The target is Cysteine-rich protein 1 from Nematoda.

Target sequence: MPNCPKCNKPVYFAERKVSMGKDWHASCLRCFNEPCGKVLTPGGHSEHNGLPYCNLCYRALFGPKGYGHGGTESHTFHGGKTG

Starting minibinder: SMTLEELADRLMKKFPKYLGKRFNKEELVAFLKNVGDRLPEELKEALAEKLGISAEELKSLLKEAAEKNKEEGDVSNKEKARAIIAAIVAAVQS

Folding the sequences together gives this model.
């Protein structure tokens, strides 16, 4: 049984949220922008370096107009499907 | 029309937990000069709403500040800038 990447504890089937190829507790799948910390839905959030972010935090921190980027196309998210 | 110093003051007073107690006015003004125009449009609109000011006015202020700052926007403290972005986006969603 894989451990949740956030708390490093087992995730049981009934509480499992699958995102980014990993299993999360529902309350652990949160925006990794520390001050934000809002709960996320699989497929309804962005990702940076394997860590989840809400879409607004992602755009502000890492998006095409984000600090230090060259102005590329914005990301689009997919529905909560795997793969 | 508002100055960057007035905007920084309003941000600190509106969001004491996220901004006022974490950053000083000088840091926020420098941030607004160097980074403010690059913030996502959605974030600028949310900030204006929270502050009770015109989104168009806020966007124009930030754009003008960026143009006057030219390439002197060497953000040697990139970590500080990211911390302020992180706090601002959290503040508007709180």
């Amino acid at each position: 049984m894989p451990n949740c990447p956030k708390c490093n504890k087992p995730v049981y089937f009934a509480e499992r949220k699958v995102s980014m190829g990993k299993d999360w507790h529902a309350s652990c799948l949160r925006c990794f922008n520390e001050p934000c910390g809002k709960v996320l839905t699989p497929g309804g959030h962005s990702e940076h370096n394997g860590l989840p972010y809400c879409n607004l935090c992602y755009r502000a921190l890492f998006g095409p107009k984000g600090y230090g980027h060259g102005g590329t196309e914005s990301h689009t998210f997919h529905g909560g499907k795997t793969g | 029309s508002m100055t960057l110093e007035e905007l920084a003051d309003r941000l600190m007073k509106k969001f004491p937990k996220y901004l006022g107690k974490r950053f000083n006015k000088e840091e926020l003004v420098a941030f607004l000069k160097n980074v403010g125009d690059r913030l996502p449009e959605e974030l600028k609109e949310a900030l204006a709403e929270k502050l009770g000011i015109s989104a168009e006015e806020l966007k124009s202020l930030l754009k003008e500040a960026a143009e006057k700052n030219k390439e002197e926007g060497d953000v040697s403290n990139k970590e500080k800038a990211r911390a302020i972005i992180a706090a601002i986006v959290a503040a508007v969603q709180s």

All structures and binding effects here come from modeling, and none has been tested experimentally.

## Round 1: L43E, V75T, A90Y

The variant with L43E, V75T and A90Y is predicted to bind far less strongly than the starting design, which remains the current lead. Binder Ala90 rests against target Pro35 and Cys36, where tyrosine may not fit. Binder Leu43 grazes target Ala60, so glutamate could bring a charge to a nonpolar spot, while Val75 lies in a binder loop with no steady contact. The variant has no reliable bound structure to show which substitution matters.

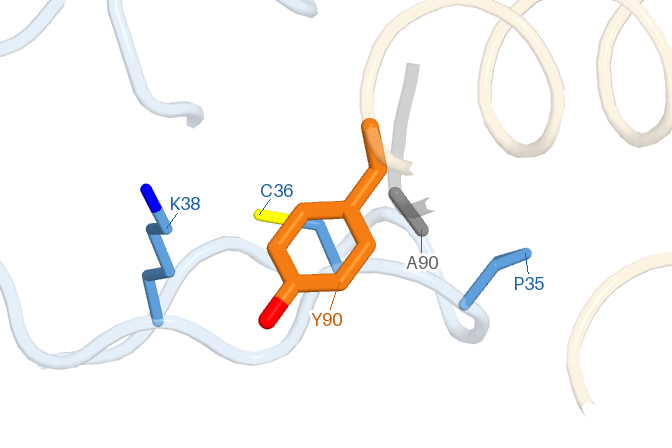
A90Y near target Pro35, Cys36 and Lys38, with the old side chain gray, the new one orange and target residues blue. Dashes in these pictures mark polar contacts in a single prediction; only those that persist from model to model count as bonds in the text.

## Round 2: V89T

With V89T, predicted affinity rises sharply, and this variant becomes the current lead. Val89, in binder helix 6, lies against target Leu56 and Cys57. Threonine keeps those contacts and also reaches target Ala60. The two side chains have nearly the same branched shape, so a subtle adjustment in fit may be responsible, though the contacts alone hardly explain so large a gain.

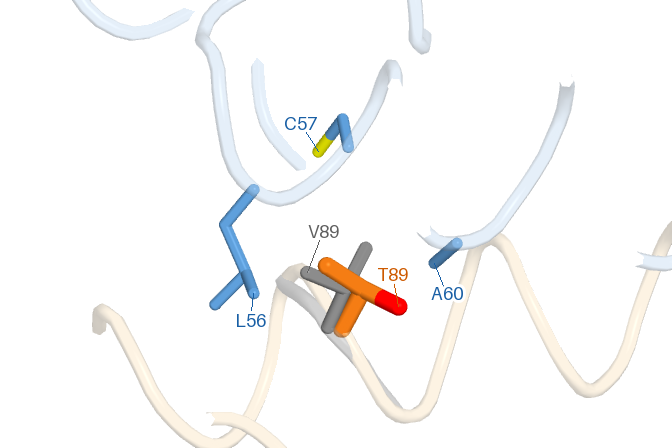
V89T beside target Leu56, Cys57 and Ala60, with the old binder superimposed on the new pose.

## Round 3: T89Y

Swap in T89Y and the modeled binding ends up much weaker, so Thr89 stays. Its fit against target Leu56, Cys57 and Ala60 gives way to an uncertain placement of the whole binder. An aromatic ring is probably too large to sit this close to the target helix.

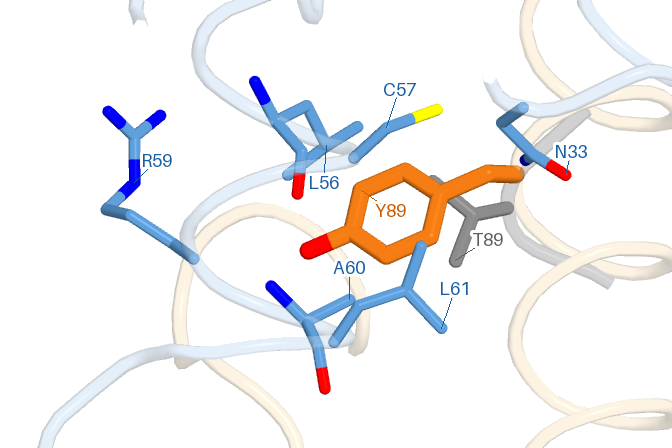
T89Y overlaid on the earlier pose, near target Leu56, Cys57, Ala60 and Leu61.

## Round 4: P40D, I85V, A90K

The binder takes P40D, I85V and A90K. What follows is a large predicted loss, and all three are dropped. In the current lead, loop residue Pro40 meets target Arg59 and Ala60, Ile85 covers target Ala60, Leu61 and Tyr67, and Ala90 meets target Pro35 and Cys36. No convincing complex emerges, perhaps because charged side chains replace compact nonpolar ones.

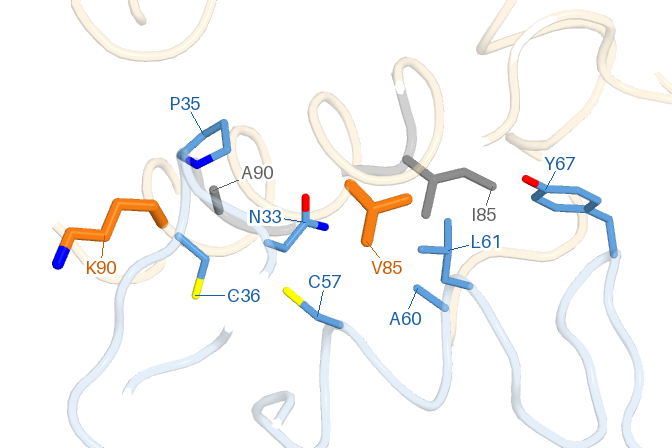
I85V and A90K with target Pro35, Cys36, Ala60, Leu61 and Tyr67.

## Round 5: E42R, E79R, R82H

Three substitutions are made: E42R, E79R and R82H. The computed outcome is a steep decline with no dependable pose, so the current lead stands. Binder Glu42 lies along target Leu56 and forms a salt bridge with target Arg59, which an arginine would likely repel. Histidine might also disturb the contact of binder Arg82 with target Phe62, whereas binder Glu79 has no steady contact to lose.

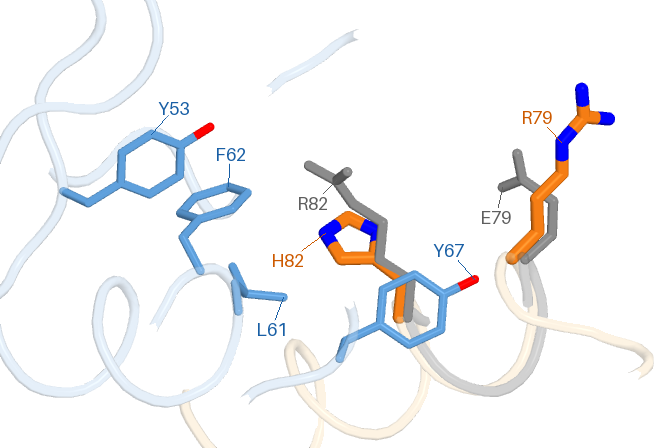
R82H and E79R overlaid on the earlier pose, with target Tyr53, Leu61, Phe62 and Tyr67.

## Round 6: P40S, T89I, A90P

According to the prediction, P40S, T89I and A90P make the binder far worse at holding the target, and they are discarded. Proline at 90 could distort helix 6 where it meets target Pro35 and Cys36. Isoleucine adds bulk beside target Leu56 and Cys57, and serine may loosen the binder loop facing target Arg59 and Ala60. With the pose unresolved, any of these could contribute.

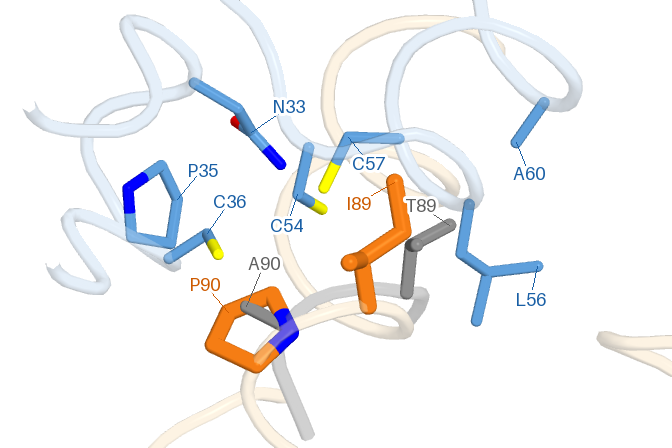
T89I and A90P overlaid on the earlier pose, near target Pro35, Cys36, Leu56 and Cys57.

## Round 7: Y18V

In the model, the Y18V variant seems to bind less strongly than the current lead, so Tyr18 is retained. This tyrosine reaches from binder helix 2 to target Pro35, and aromatic rings generally pair well with proline. The shorter valine loses that contact. Binder Arg38 now settles against target Tyr67, but apparently cannot compensate.

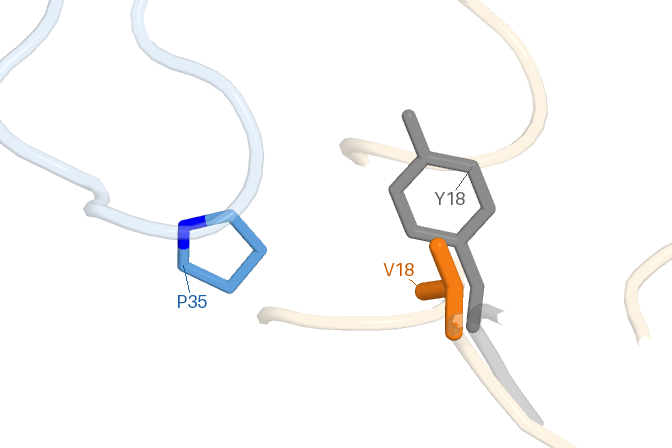
Y18V and target Pro35.

## Round 8: R38M, K78D, Q93Y

With R38M, K78D and Q93Y, predicted affinity falls a long way, and the set is rejected. Binder Gln93 hydrogen-bonds to target Lys38 while leaning on target Leu56, a dual role that a rigid ring may be unable to fill. Binder Lys78 contacts target Tyr67, and binder Arg38 only brushes target Lys65. The variant docks too uncertainly to show what replaces these contacts.

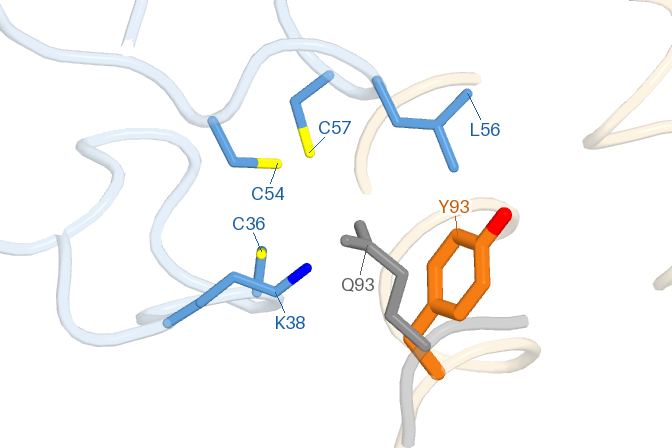
Q93Y among target Cys36, Lys38, Cys54, Leu56 and Cys57.

## Round 9: L43M, I85V, Q93M

Swap in L43M, I85V and Q93M and the binder is expected to be much weaker, with no clear bound arrangement, so none is kept. Methionine at 93 gives up the amide suited to hydrogen bonding with target Lys38. The other substitutions reshape hydrophobic contacts, those of binder Leu43 with target Leu56 and of binder Ile85 with target Ala60, Leu61 and Tyr67, so the lost amide is only one candidate cause.

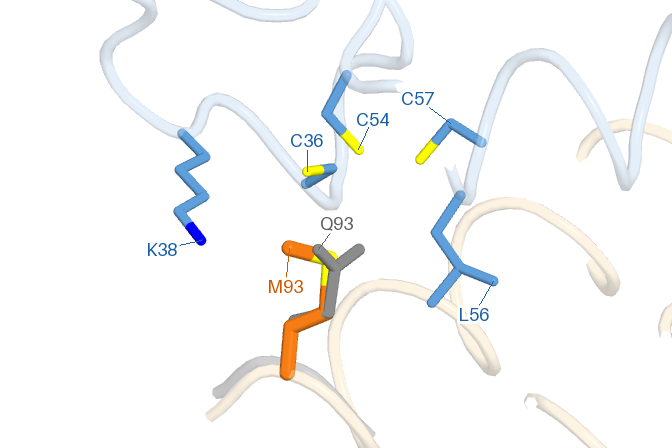
Q93M with target Cys36, Lys38, Cys54, Leu56 and Cys57.

## Round 10: R38Y

The binder is changed by R38Y. No net effect on binding is predicted, and the current lead keeps its arginine. Both side chains merely skim target Lys65, which suggests that this helix 3 position is too peripheral for the choice between them to matter.

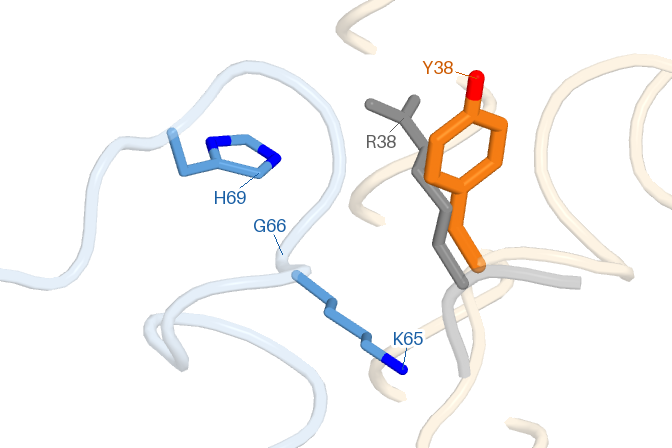
R38Y near target Lys65, Gly66 and His69.

## Round 11: L43F

A single substitution is made, L43F. The result is a large decline in predicted binding, so Leu43 stays. It extends from binder helix 4 onto target Leu56, whereas the phenylalanine variant cannot be placed reliably. The broader, stiffer ring may crowd the interface or disturb the binder's own packing, even though it is also hydrophobic.

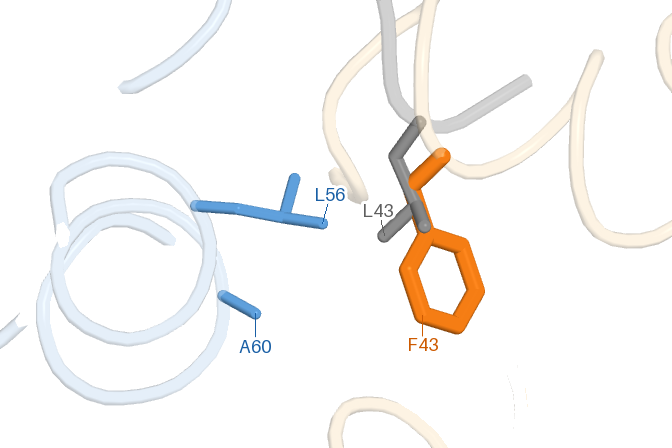
L43F beside target Leu56 and Ala60.

## Round 12: I85F, A87V, A90I

By the prediction, I85F, A87V and A90I leave the binder with a far poorer grip, and they are set aside. Each enlarges a side chain on helix 6: Ile85 over target Ala60, Leu61 and Tyr67, Ala87 at the edge of target Pro35, and Ala90 against target Pro35 and Cys36. No well-defined complex results, possibly because the added volume holds the helix away.

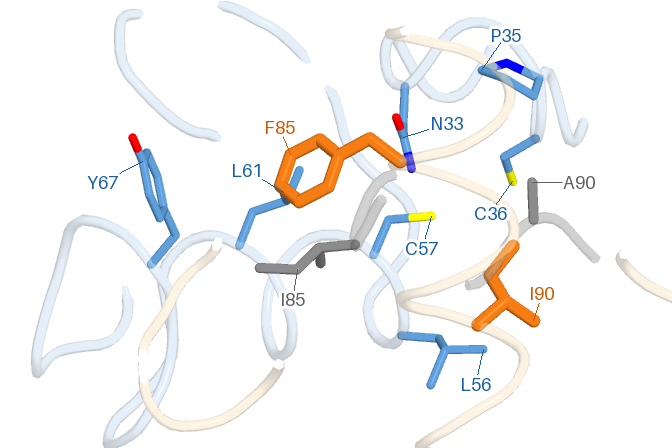
I85F and A90I near target Pro35, Cys36, Leu61 and Tyr67.

## Round 13: K78Q

The K78Q variant is modeled as binding about as strongly as the current lead and is not adopted. Glutamine lies against target Tyr67 as lysine does, so this contact does not appear to need a positive charge.

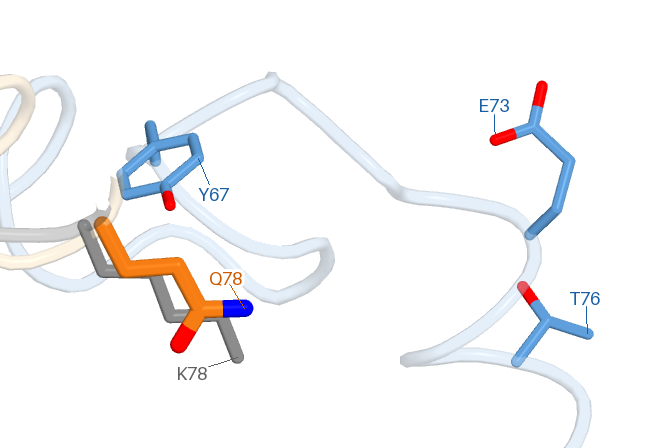
K78Q with target Tyr67, Glu73 and Thr76.

## Round 14: Q93W

With Q93W, computed affinity drops steeply, and Gln93 remains. Its hydrogen bond to target Lys38 and its contact with target Leu56 are replaced by no trustworthy pose. Tryptophan is bulky and has no side-chain oxygen to accept a hydrogen bond from lysine. Because it is tested alone, it strengthens the suspicion that position 93 contributes to the losses in rounds 8 and 9.

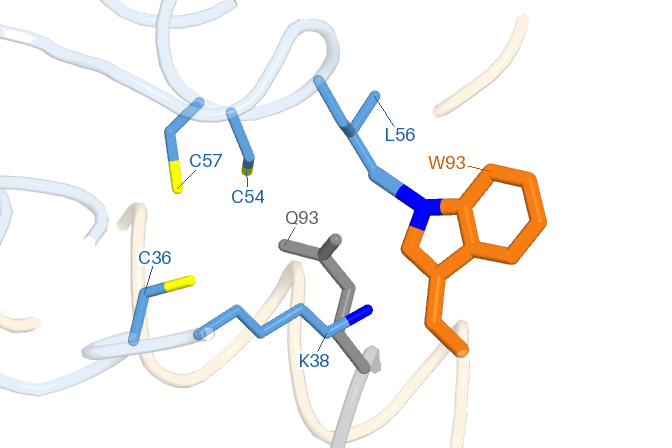
Q93W near target Cys36, Lys38, Cys54, Leu56 and Cys57.

## Round 15: I85V

Swap in I85V and predicted binding ends up much like that of the current lead, which keeps Ile85. Valine still covers target Ala60 and Leu61 but no longer reaches target Tyr67, so that contact looks dispensable. The losses in rounds 4 and 9 therefore probably come from the accompanying substitutions or from the combinations.

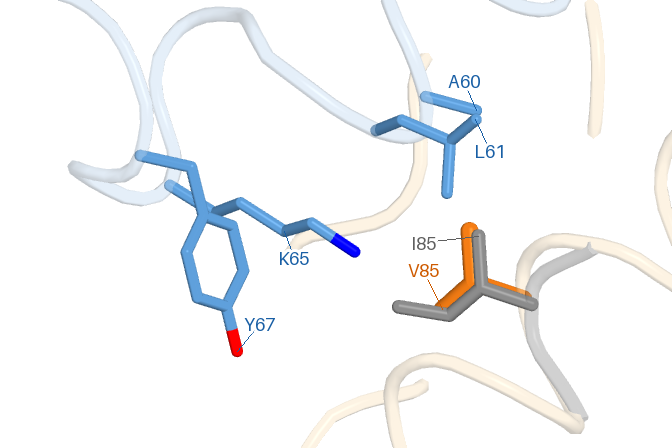
I85V with target Ala60, Leu61, Lys65 and Tyr67.

## Round 16: A81R, A86K, A87F

The binder takes A81R, A86K and A87F. What follows is stronger predicted binding, and the variant becomes the current lead.

Binder Phe87 rests on target Pro35, which alanine only grazes. Binder Lys86 preserves the backbone hydrogen bond to target Asn33 and now packs against that residue in place of Pro35. Binder Arg81 makes no steady contact, giving up the one alanine has with target Tyr67. Fuller coverage of the target loop is a plausible explanation, but no single substitution can be credited.

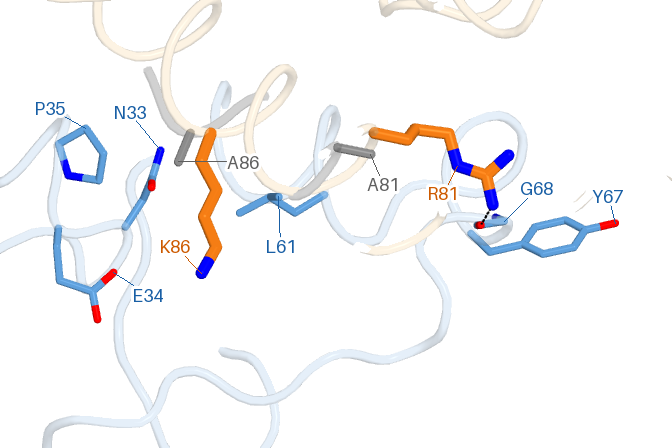
A86K and A81R near target Asn33, Glu34, Pro35 and Tyr67.

## Round 17: E42Y, L43F, F87K

The substitutions are E42Y, L43F and F87K. The modeled outcome is a severe decline with no credible pose, and none is carried forward. Tyrosine cannot form the salt bridge from binder Glu42 to target Arg59, and lysine removes the ring lying on target Pro35. Binder Leu43 now only skims target Leu56 and Ala60, but L43F alone is damaging in round 11 and may be here too.

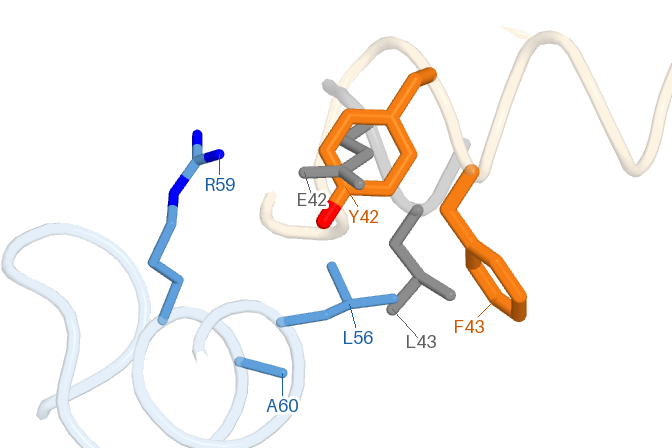
E42Y and L43F overlaid on the earlier pose, with target Leu56, Arg59 and Ala60.

## Round 18: R82Q

According to the prediction, R82Q makes the binder no better or worse at holding the target, so Arg82 stays. In the current lead it lies against target Leu61, which glutamine scarcely reaches. Neither that packing nor the charge seems to contribute much.

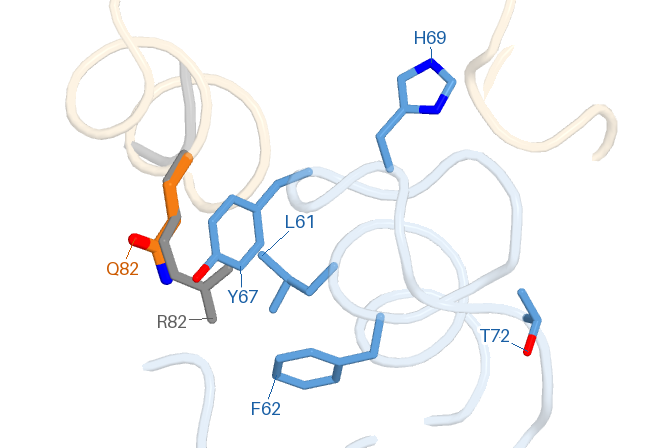
R82Q near target Leu61, Phe62, Tyr67 and His69.

## Round 19: E42S

The E42S variant is predicted to bind far less strongly than the current lead and is discarded. Glu42 both touches target Leu56 and pairs with target Arg59, and with serine the binder has no settled position. A short, neutral side chain is unlikely to clash, so the loss probably reflects the missing salt bridge, the missing packing, or both.

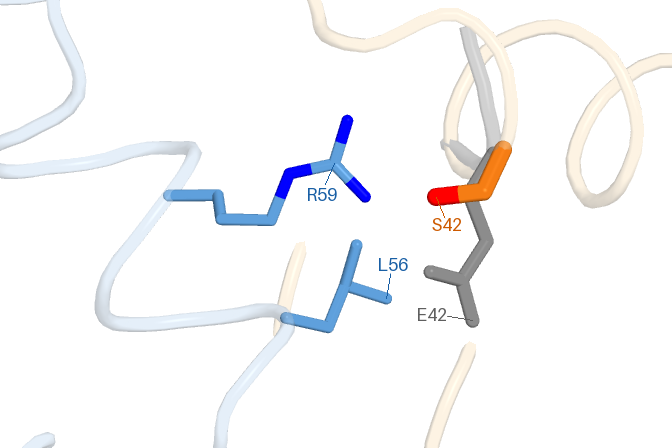
E42S overlaid on the earlier pose, beside target Leu56 and Arg59.

## What this target wants from a binder

The best design comes from round 16. It carries A81R, A86K, A87F and V89T, has a confidently modeled interface, and is predicted to bind far better than the starting design.

Its sequence is: SMTLEELADRLMKKFPKYLGKRFNKEELVAFLKNVGDRLPEELKEALAEKLGISAEELKSLLKEAAEKNKEEGDVSNKEKRRAIIKFITAAVQS

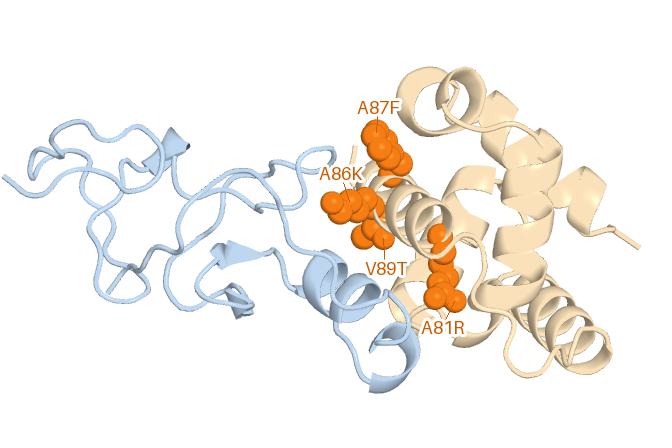
The whole final complex, with the target pale blue, the binder pale orange and side chains that differ from the start as orange spheres.

Against the target's helical patch of Leu56, Cys57, Arg59, Ala60 and Leu61, the predictions favor compact branched side chains on binder helix 6: threonine at 89, and isoleucine or valine at 85. They also favor glutamate at binder position 42 to pair with target Arg59. Binder Pro40 and Leu43 sit alongside, although Pro40 is never changed alone.

At the target loop from Asn33 to Lys38, the favored design places binder Tyr18 and Phe87 on target Pro35, binder Lys86 along target Asn33, and binder Gln93 where it can hydrogen-bond to target Lys38. A small alanine at binder position 90 fits against target Pro35 and Cys36. The evidence for positions 86, 87 and 90 comes only from combined substitutions.

Binder positions 38, 78 and 82 each tolerate the one substitution tested alone. The predictions argue against aromatic bulk at 43, 89 or 93, against shortening Tyr18 or removing the acid at 42, and, less directly, against anything larger than alanine at 90.